# Nanobody edits against a Bosea DUF6894 protein

The target is a DUF6894 domain-containing protein from unclassified Bosea, possibly a single domain of it.

Target sequence: MARFYFDTDDGTAADADDEGVDFPDRESAKNAAHAILAVMIGEKLPISDNIGLRVVVRDEYGRPFYRAGLNLEGAEIPQA

Starting nanobody, numbered sequentially like the target: EVQLVESGGGLVQAGGSLRLSCVASGITDSSNVMAWYRQPPGNERDWVATIAGSLKFYADSVKGRFTVSRDNAKNTLYLQMNSLEPEDTATYYCWDAFNDIWGQGTLVTVSS

The two are predicted to dock like this:
Amino acid sequence: MARFYFDTDDGTAADADDEGVDFPDRESAKNAAHAILAVMIGEKLPISDNIGLRVVVRDEYGRPFYRAGLNLEGAEIPQA
Amino acid sequence: EVQLVESGGGLVQAGGSLRLSCVASGITDSSNVMAWYRQPPGNERDWVATIAGSLKFYADSVKGRFTVSRDNAKNTLYLQMNSLEPEDTATYYCWDAFNDIWGQGTLVTVSS
Repeated sequence: MARFYFDTDDGTAADADDEGVDFPDRESAKNAAHAILAVMIGEKLPISDNIGLRVVVRDEYGRPFYRAGLNLEGAEIPQA
Repeated sequence: EVQLVESGGGLVQAGGSLRLSCVASGITDSSNVMAWYRQPPGNERDWVATIAGSLKFYADSVKGRFTVSRDNAKNTLYLQMNSLEPEDTATYYCWDAFNDIWGQGTLVTVSS
């Protein structure tokens, strides 16, 4: 078990994780980062046609080792 | 996009000090999570320090000697390096974590 830290940016606000969560390994922490993105996108819909969400995972020493993101990109289709 | 430019590297004698700067510019602001890495000659790139919001973290090899900080008004990340040792000789890079962007690097040479 090691403590991992999940820093997030939802396009309007960034949050640096000072608490952390324990996981058995880095792979488990990466999966948790994906789950965090899923929650973040759920909270954002249906607000905008452009959404950029990012997470960075730091190890117990504060070293970043994984990043992930989600983008929603909507556009009007021009009408002839 | 963000562009990163490091400066402040040079030749310094052991026991000396240098302050590195990393200026972020572009359409978007630099991210809340940034880091310094270094690549010694002929070696892999090593993590040096992270700043995440107001939180600061350091590799064991630099704790007590190096300080990471930033000036949000100038969109600039700093690395204050004190009590430099020959083993600190490397090209130093800044990294923007959310944008996954690296600077070009600045060379620091510490002579004995």

All structures and outcomes here are computed predictions, with no experimental check.

## CDR2 and CDR3 side chains

A52T may render the binder more potent at binding the target, relative to the starting design. The alanine in CDR2 only grazes the target's D7, A16 and R58, while threonine packs against them and hydrogen-bonds to D7. Its methyl and hydroxyl groups seem to suit a small, partly polar site. The binder's F98 also gains a backbone hydrogen bond to the target's R54. This candidate becomes the current lead.

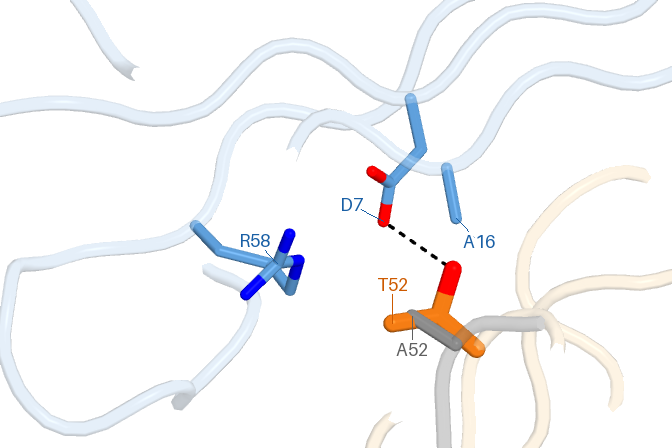
A52T beside the target's D7, A16 and R58, with the old side chain gray, the new one orange and target residues blue. Only one of the repeated predictions is pictured each time, with dashes for its possible hydrogen bonds; the text goes by what most predictions agree on, which may be fewer bonds.

When L55N/F98Y is introduced into the current lead, predicted binding is greatly weakened. In CDR2, asparagine trades leucine's packing on the target's D18 for a hydrogen bond. In CDR3, tyrosine hydrogen-bonds to the backbone of target T8, but gives up phenylalanine's packing on D7, T8 and V55 and its backbone bond to R54. The new polar contacts apparently do not repay these losses, though either edit could be responsible.

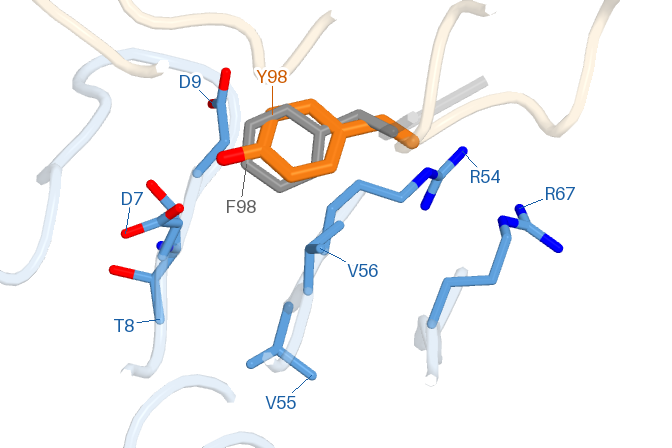
F98Y with the target's D7, T8, D9, R54, V55, V56 and R67.

L55P is expected to weaken binding severely. Leucine rests on the target's D18, whereas proline makes no lasting contact. The binder's T52 also loses its hold on target D7, and contact with target A14 passes from binder N32 to D29 and S31. Proline's constrained backbone may reshape CDR2 and shift how the nanobody sits.

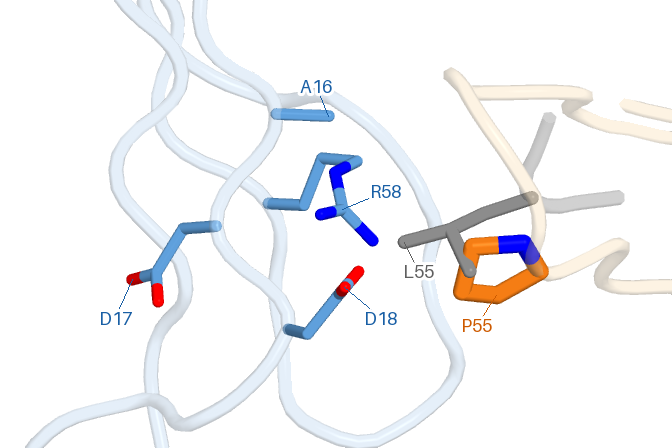
L55P near the target's A16, D17, D18 and R58.

Here's what T50L/G53Y does to this binder: it sharply lowers predicted affinity. In the current lead, T50 of CDR2 hydrogen-bonds to the backbone of target G62 and packs on P64, while binder G53 just brushes target A16. The candidate has no reliable docked structure to inspect. Leucine lacks a hydroxyl, and tyrosine adds bulk where glycine has none, so both are plausible causes.

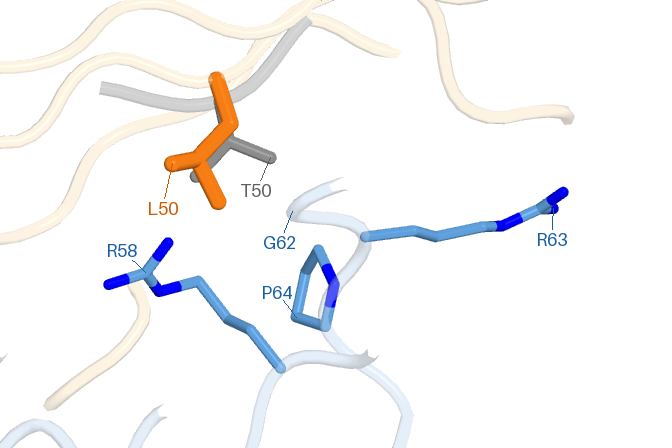
T50L with the target's R58, G62, R63 and P64.

Incorporating L55N/A97D is predicted to reduce affinity greatly. The edits replace the leucine on target D18 and a CDR3 alanine that packs on target V56 and bonds to R67 through its backbone. The model cannot place this binder with confidence. A charge beside the nonpolar V56 could be costly, but L55N also appears in an earlier weakened candidate, so the blame stays unassigned.

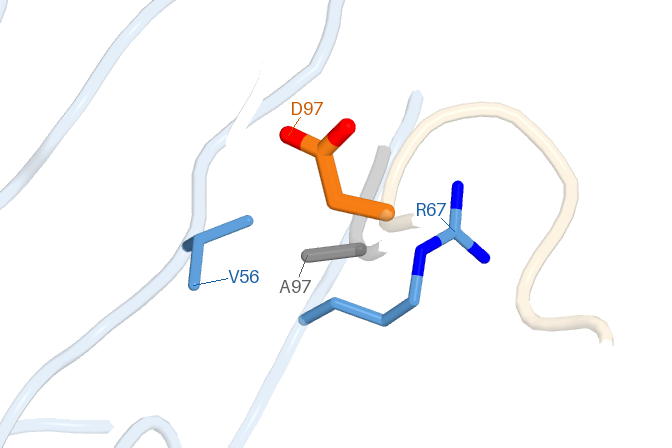
A97D beside the target's V56 and R67.

In the T52S/D100E variant, the binder's modelled hold on the target is much weaker. Serine keeps the hydrogen bond to target D7 but loses threonine's packing on D7, A16 and R58. In CDR3, glutamate preserves aspartate's packing and salt bridge with target R67. Nearby, however, binder A97 leaves target V56 and binder F98 loses its backbone bond to R67. The missing methyl may matter, or the longer acid may displace CDR3.

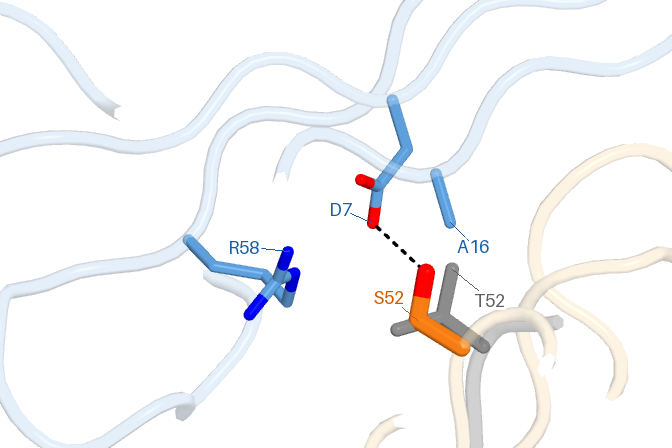
T52S with the target's D7, A16 and R58.

T52L may render the binder far less potent than the current lead. Threonine's hydrogen bond to target D7 is impossible for leucine, and no dependable binding arrangement emerges. Since alanine also lacks a hydroxyl yet docks in the starting design, leucine is probably too large for the space among the target's D7, A16 and R58.

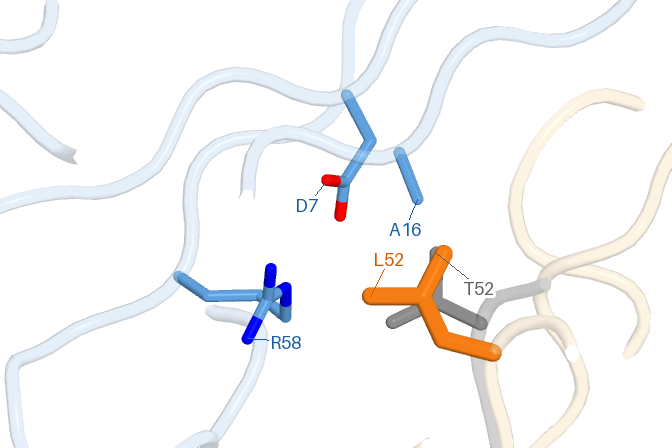
T52L among the target's D7, A16 and R58.

When F98L/N99P is introduced, computed binding is substantially weakened. In the current lead, F98 spans the target strands at D7 to D9 and R54 to V56, and its neighbor N99 only skims target R67. The candidate's placement is uncertain. Leucine removes the flat ring, and proline could distort the CDR3 backbone that bonds to the target's R54 and R67.

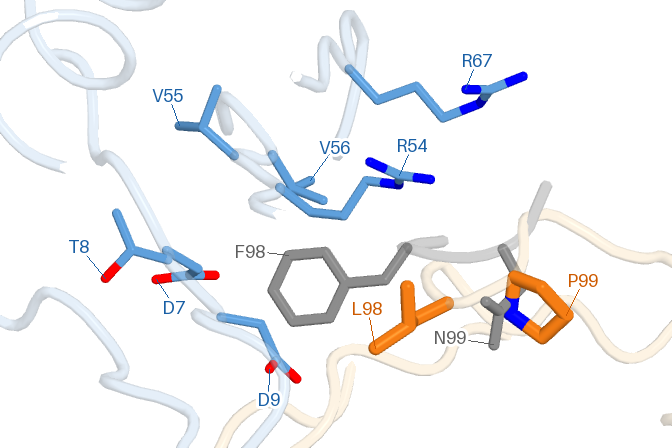
F98L/N99P with the target's D7 to D9, R54 to V56 and R67.

## Contacts across the CDR loops

V33Y/T50L is expected to weaken binding considerably. V33 in CDR1 normally packs on target D7, and binder T50 bonds to the backbone of target G62. With both enlarged, the model finds no convincing complex. Crowding is a reasonable guess, but T50L is also part of an earlier candidate that does not dock, so this says little about tyrosine itself.

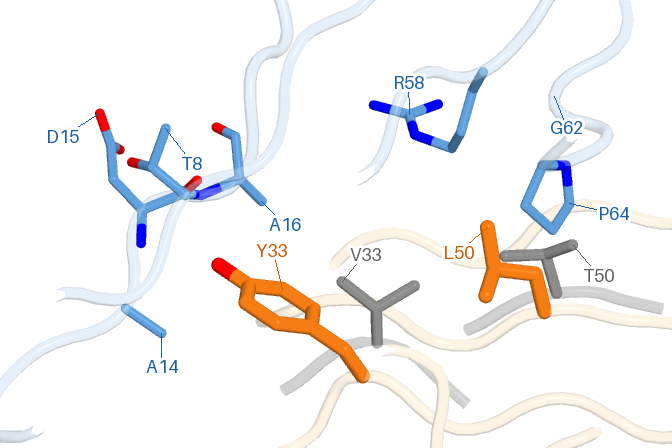
V33Y/T50L with the target's T8, A14 to A16, R58, G62 and P64.

For G53D/F98P, the predicted effect is a steep fall in affinity. Binder G53 has hardly any contact to lose, whereas F98 carries broad packing and backbone bonds to the target's R54 and R67. No trustworthy pose remains. Proline removes both the aromatic ring and the backbone NH, while aspartate may restrict the CDR2 turn or repel the target's nearby acidic residues.

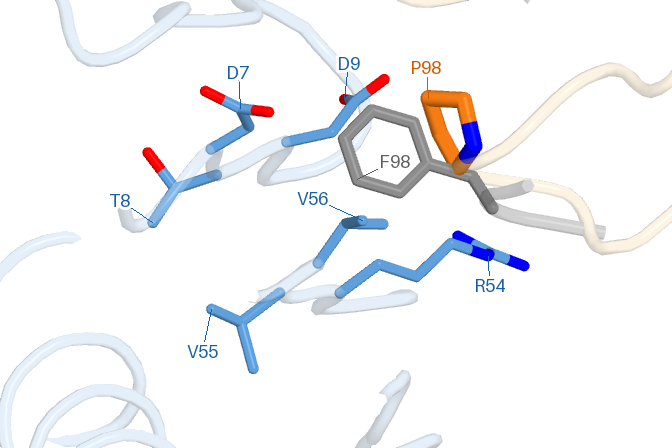
F98P with the target's D7 to D9 and R54 to V56.

Incorporating F57D/D100Y should, by prediction, reduce affinity drastically. It removes a CDR2 ring that lies on the target's R58, Y61 and G62, along with the CDR3 salt bridge to R67. The resulting complex is too uncertain to read. Aspartate offers little packing surface and tyrosine has no negative charge, so separate parts of the interface may suffer together.

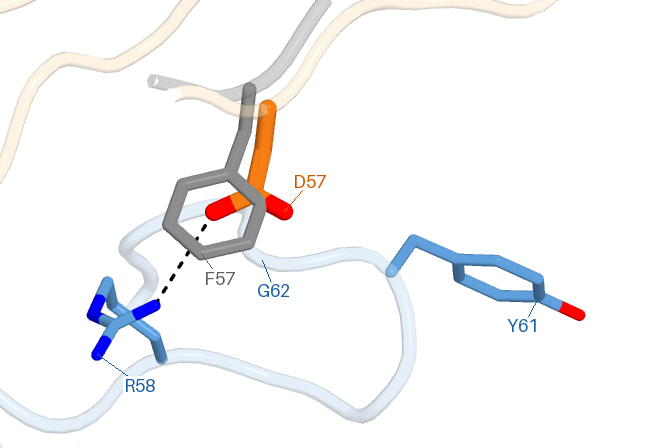
F57D beside the target's R58, Y61 and G62.

## CDR1 and the target loop at A14

In the D29T/N32F variant, the binder's predicted hold on the target is stronger. Binder position 29 makes no persistent contact with either side chain. At position 32, asparagine touches only target A14, while phenylalanine extends across A14, D15 and A16. The ring's wider coverage is the likelier explanation, although neither edit is tried alone. Both are carried into the current lead.

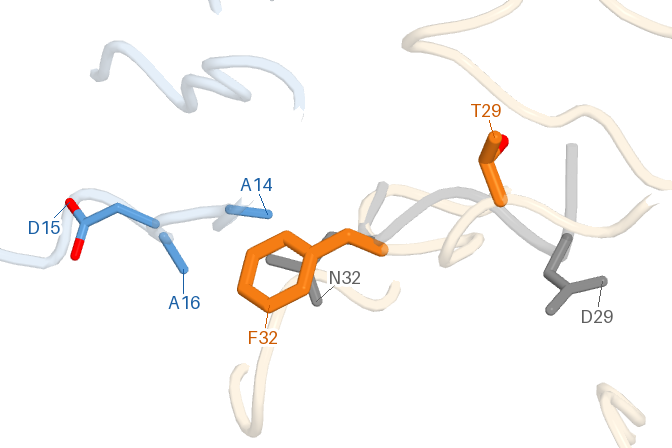
D29T/N32F near the target's A14, D15 and A16.

F32W/T52S may leave the binder much less potent than this new lead. Tryptophan keeps the target's A14 and D15 but loses A16, despite its greater size. Serine again retains the bond to target D7 without threonine's packing, and binder F98 loses its backbone bond to target R54. Both edits give up contact with A16, which suggests a poorer fit around that residue.

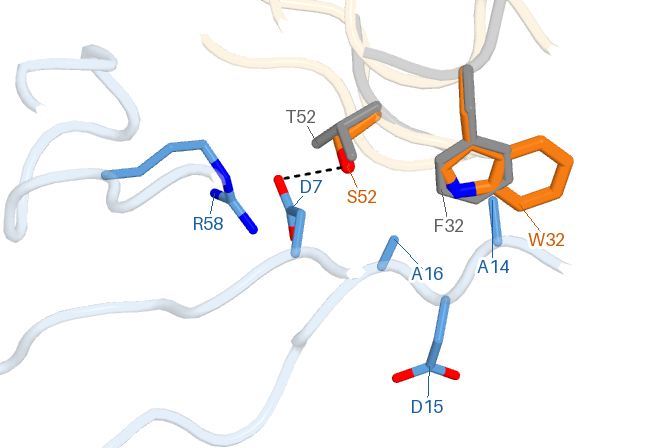
F32W/T52S with the target's D7, A14, D15, A16 and R58.

When F32P is introduced, modelled binding is heavily weakened. Proline still touches target A14 but no longer reaches D15 or A16. This single edit supports the value of phenylalanine here, although proline may also alter the CDR1 backbone.

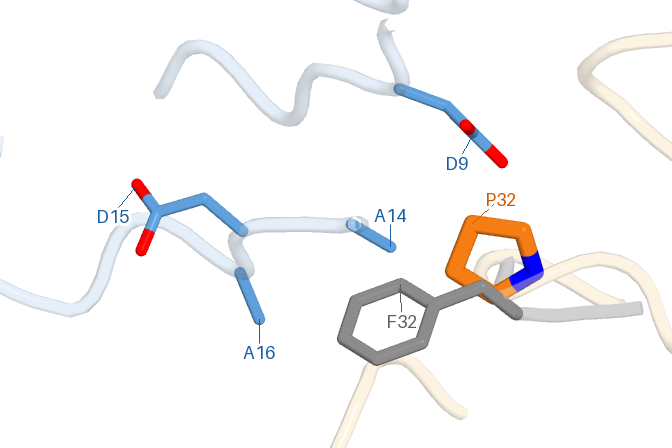
F32P with the target's D9, A14, D15 and A16.

## The target's strands and the loop at G62

F57I is expected to weaken binding greatly. Isoleucine retains contact with target G62 but loses phenylalanine's packing on R58 and Y61. Being hydrophobic is apparently not enough: a flat ring can lie against arginine and tyrosine in a way that a shorter, branched side chain cannot.

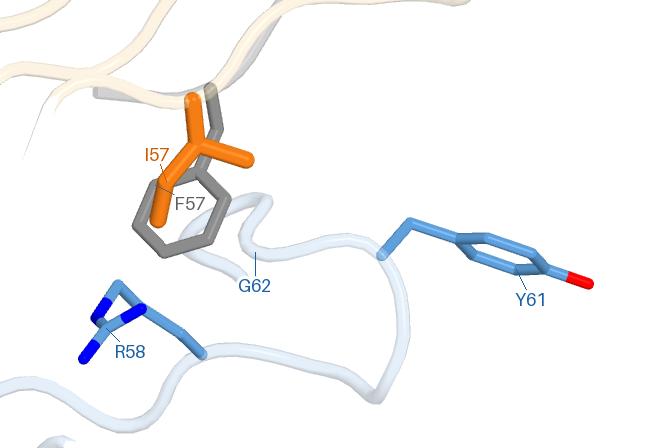
F57I beside the target's R58, Y61 and G62.

Here's what F98D does in the model: it lowers affinity by a wide margin. Aspartate keeps the backbone bond to target R67 but loses the one to R54 and all of the ring's packing. Binder D100 also loses its salt bridge to R67, and new contact between binder V33 and target V56 does not compensate. A short, charged side chain probably fits poorly so close to the target's own D7 and D9.

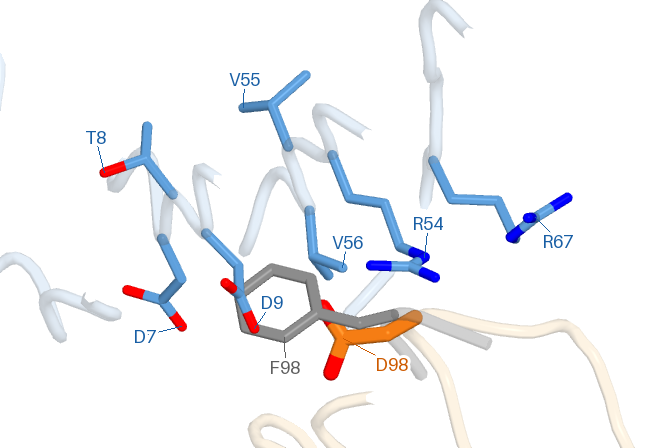
F98D with the target's D7 to D9, R54 to V56 and R67.

Incorporating S31D/F98H is predicted to boost affinity. Serine at binder position 31 has no stable contact, and aspartate only grazes target A14. Histidine packs less widely than phenylalanine, retaining target R54, but adds a hydrogen bond to D9 and keeps the backbone bonds to R54 and R67. Binder F32 leaves the target's D15 and A16 for D7, T8 and D9, while binder A97 loses target V56. The smaller polar ring may satisfy D9 while letting F32 cover the vacated surface, though a contribution from S31D cannot be excluded. This pair joins the current lead.

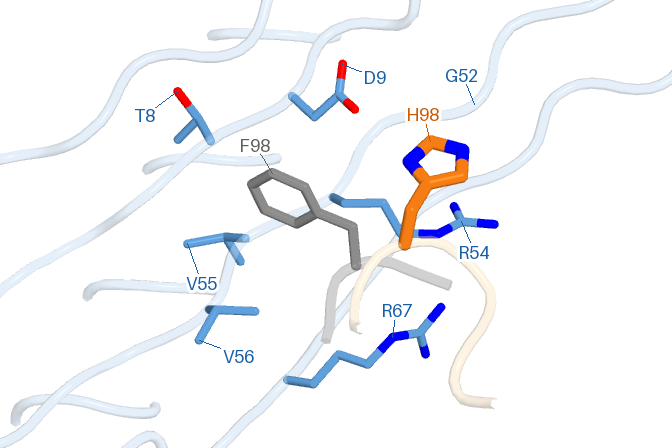
F98H with the target's T8, D9, G52, R54, V55, V56 and R67.

In the V33M/T50R variant, the computed hold on the target is far weaker. In the current lead, V33 packs on the target's D7 and V56, and T50 contacts G62 and P64. The longer replacements yield no credible docking. Either could crowd the interface, and arginine also brings positive charge near the target's R58 and R63.

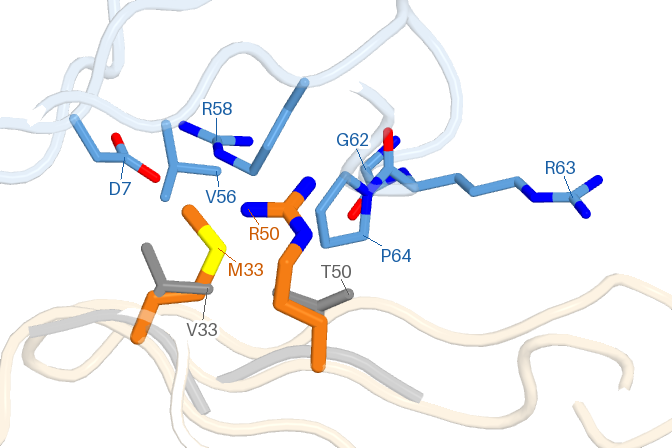
V33M/T50R laid onto the earlier design's pose, with the target's D7, V56, R58, G62, R63 and P64.

## The assembled interface

The best design overall carries D29T/S31D/N32F/A52T/F98H. It has a confidently modelled interface and is predicted to bind far better than the starting nanobody.

Final sequence: EVQLVESGGGLVQAGGSLRLSCVASGITTSDFVMAWYRQPPGNERDWVATITGSLKFYADSVKGRFTVSRDNAKNTLYLQMNSLEPEDTATYYCWDAHNDIWGQGTLVTVSS

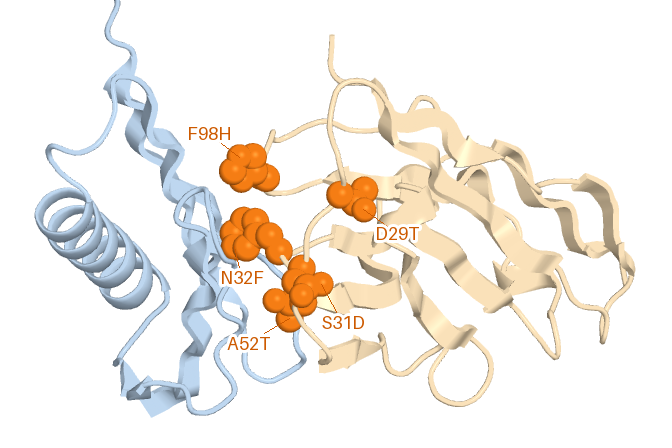
The whole final complex, with the target pale blue, the binder pale orange and side chains that differ from the start shown as orange spheres.

## What the predictions favor

On the target's strands, the predictions favor a nonpolar ring working alongside a polar one. In the final complex, binder F32 covers the target's D7 to D9, A14 and R54 to V56. Binder H98 hydrogen-bonds to target D9, and the backbone at binder positions 97 and 98 bonds to target R67, with 98 also bonding to R54. Binder D100 rests against R67, although the earlier salt bridge is not evident in the final model.

Around target D7, compact side chains are favored: valine at binder position 33 and threonine at 52, which supplies both a hydrogen bond and packing. Leucine at binder position 55 covers target D18.

The target loop from Y61 to P64 is best served by phenylalanine at binder position 57 and threonine at 50, whose hydroxyl can bond to the G62 backbone. The binder's W47 and W95 also pack against this loop, but are never varied.

The clearest things to avoid, each shown by a single edit, are proline at binder position 32 or 55, leucine at 52, isoleucine at 57 and aspartate at 98. Larger side chains at 33, 50 and 53 also look unfavorable, though that evidence comes only from paired edits. Overall, the predictions favor hydrogen bonds that come with close packing, and rings where the target offers a broad surface to cover.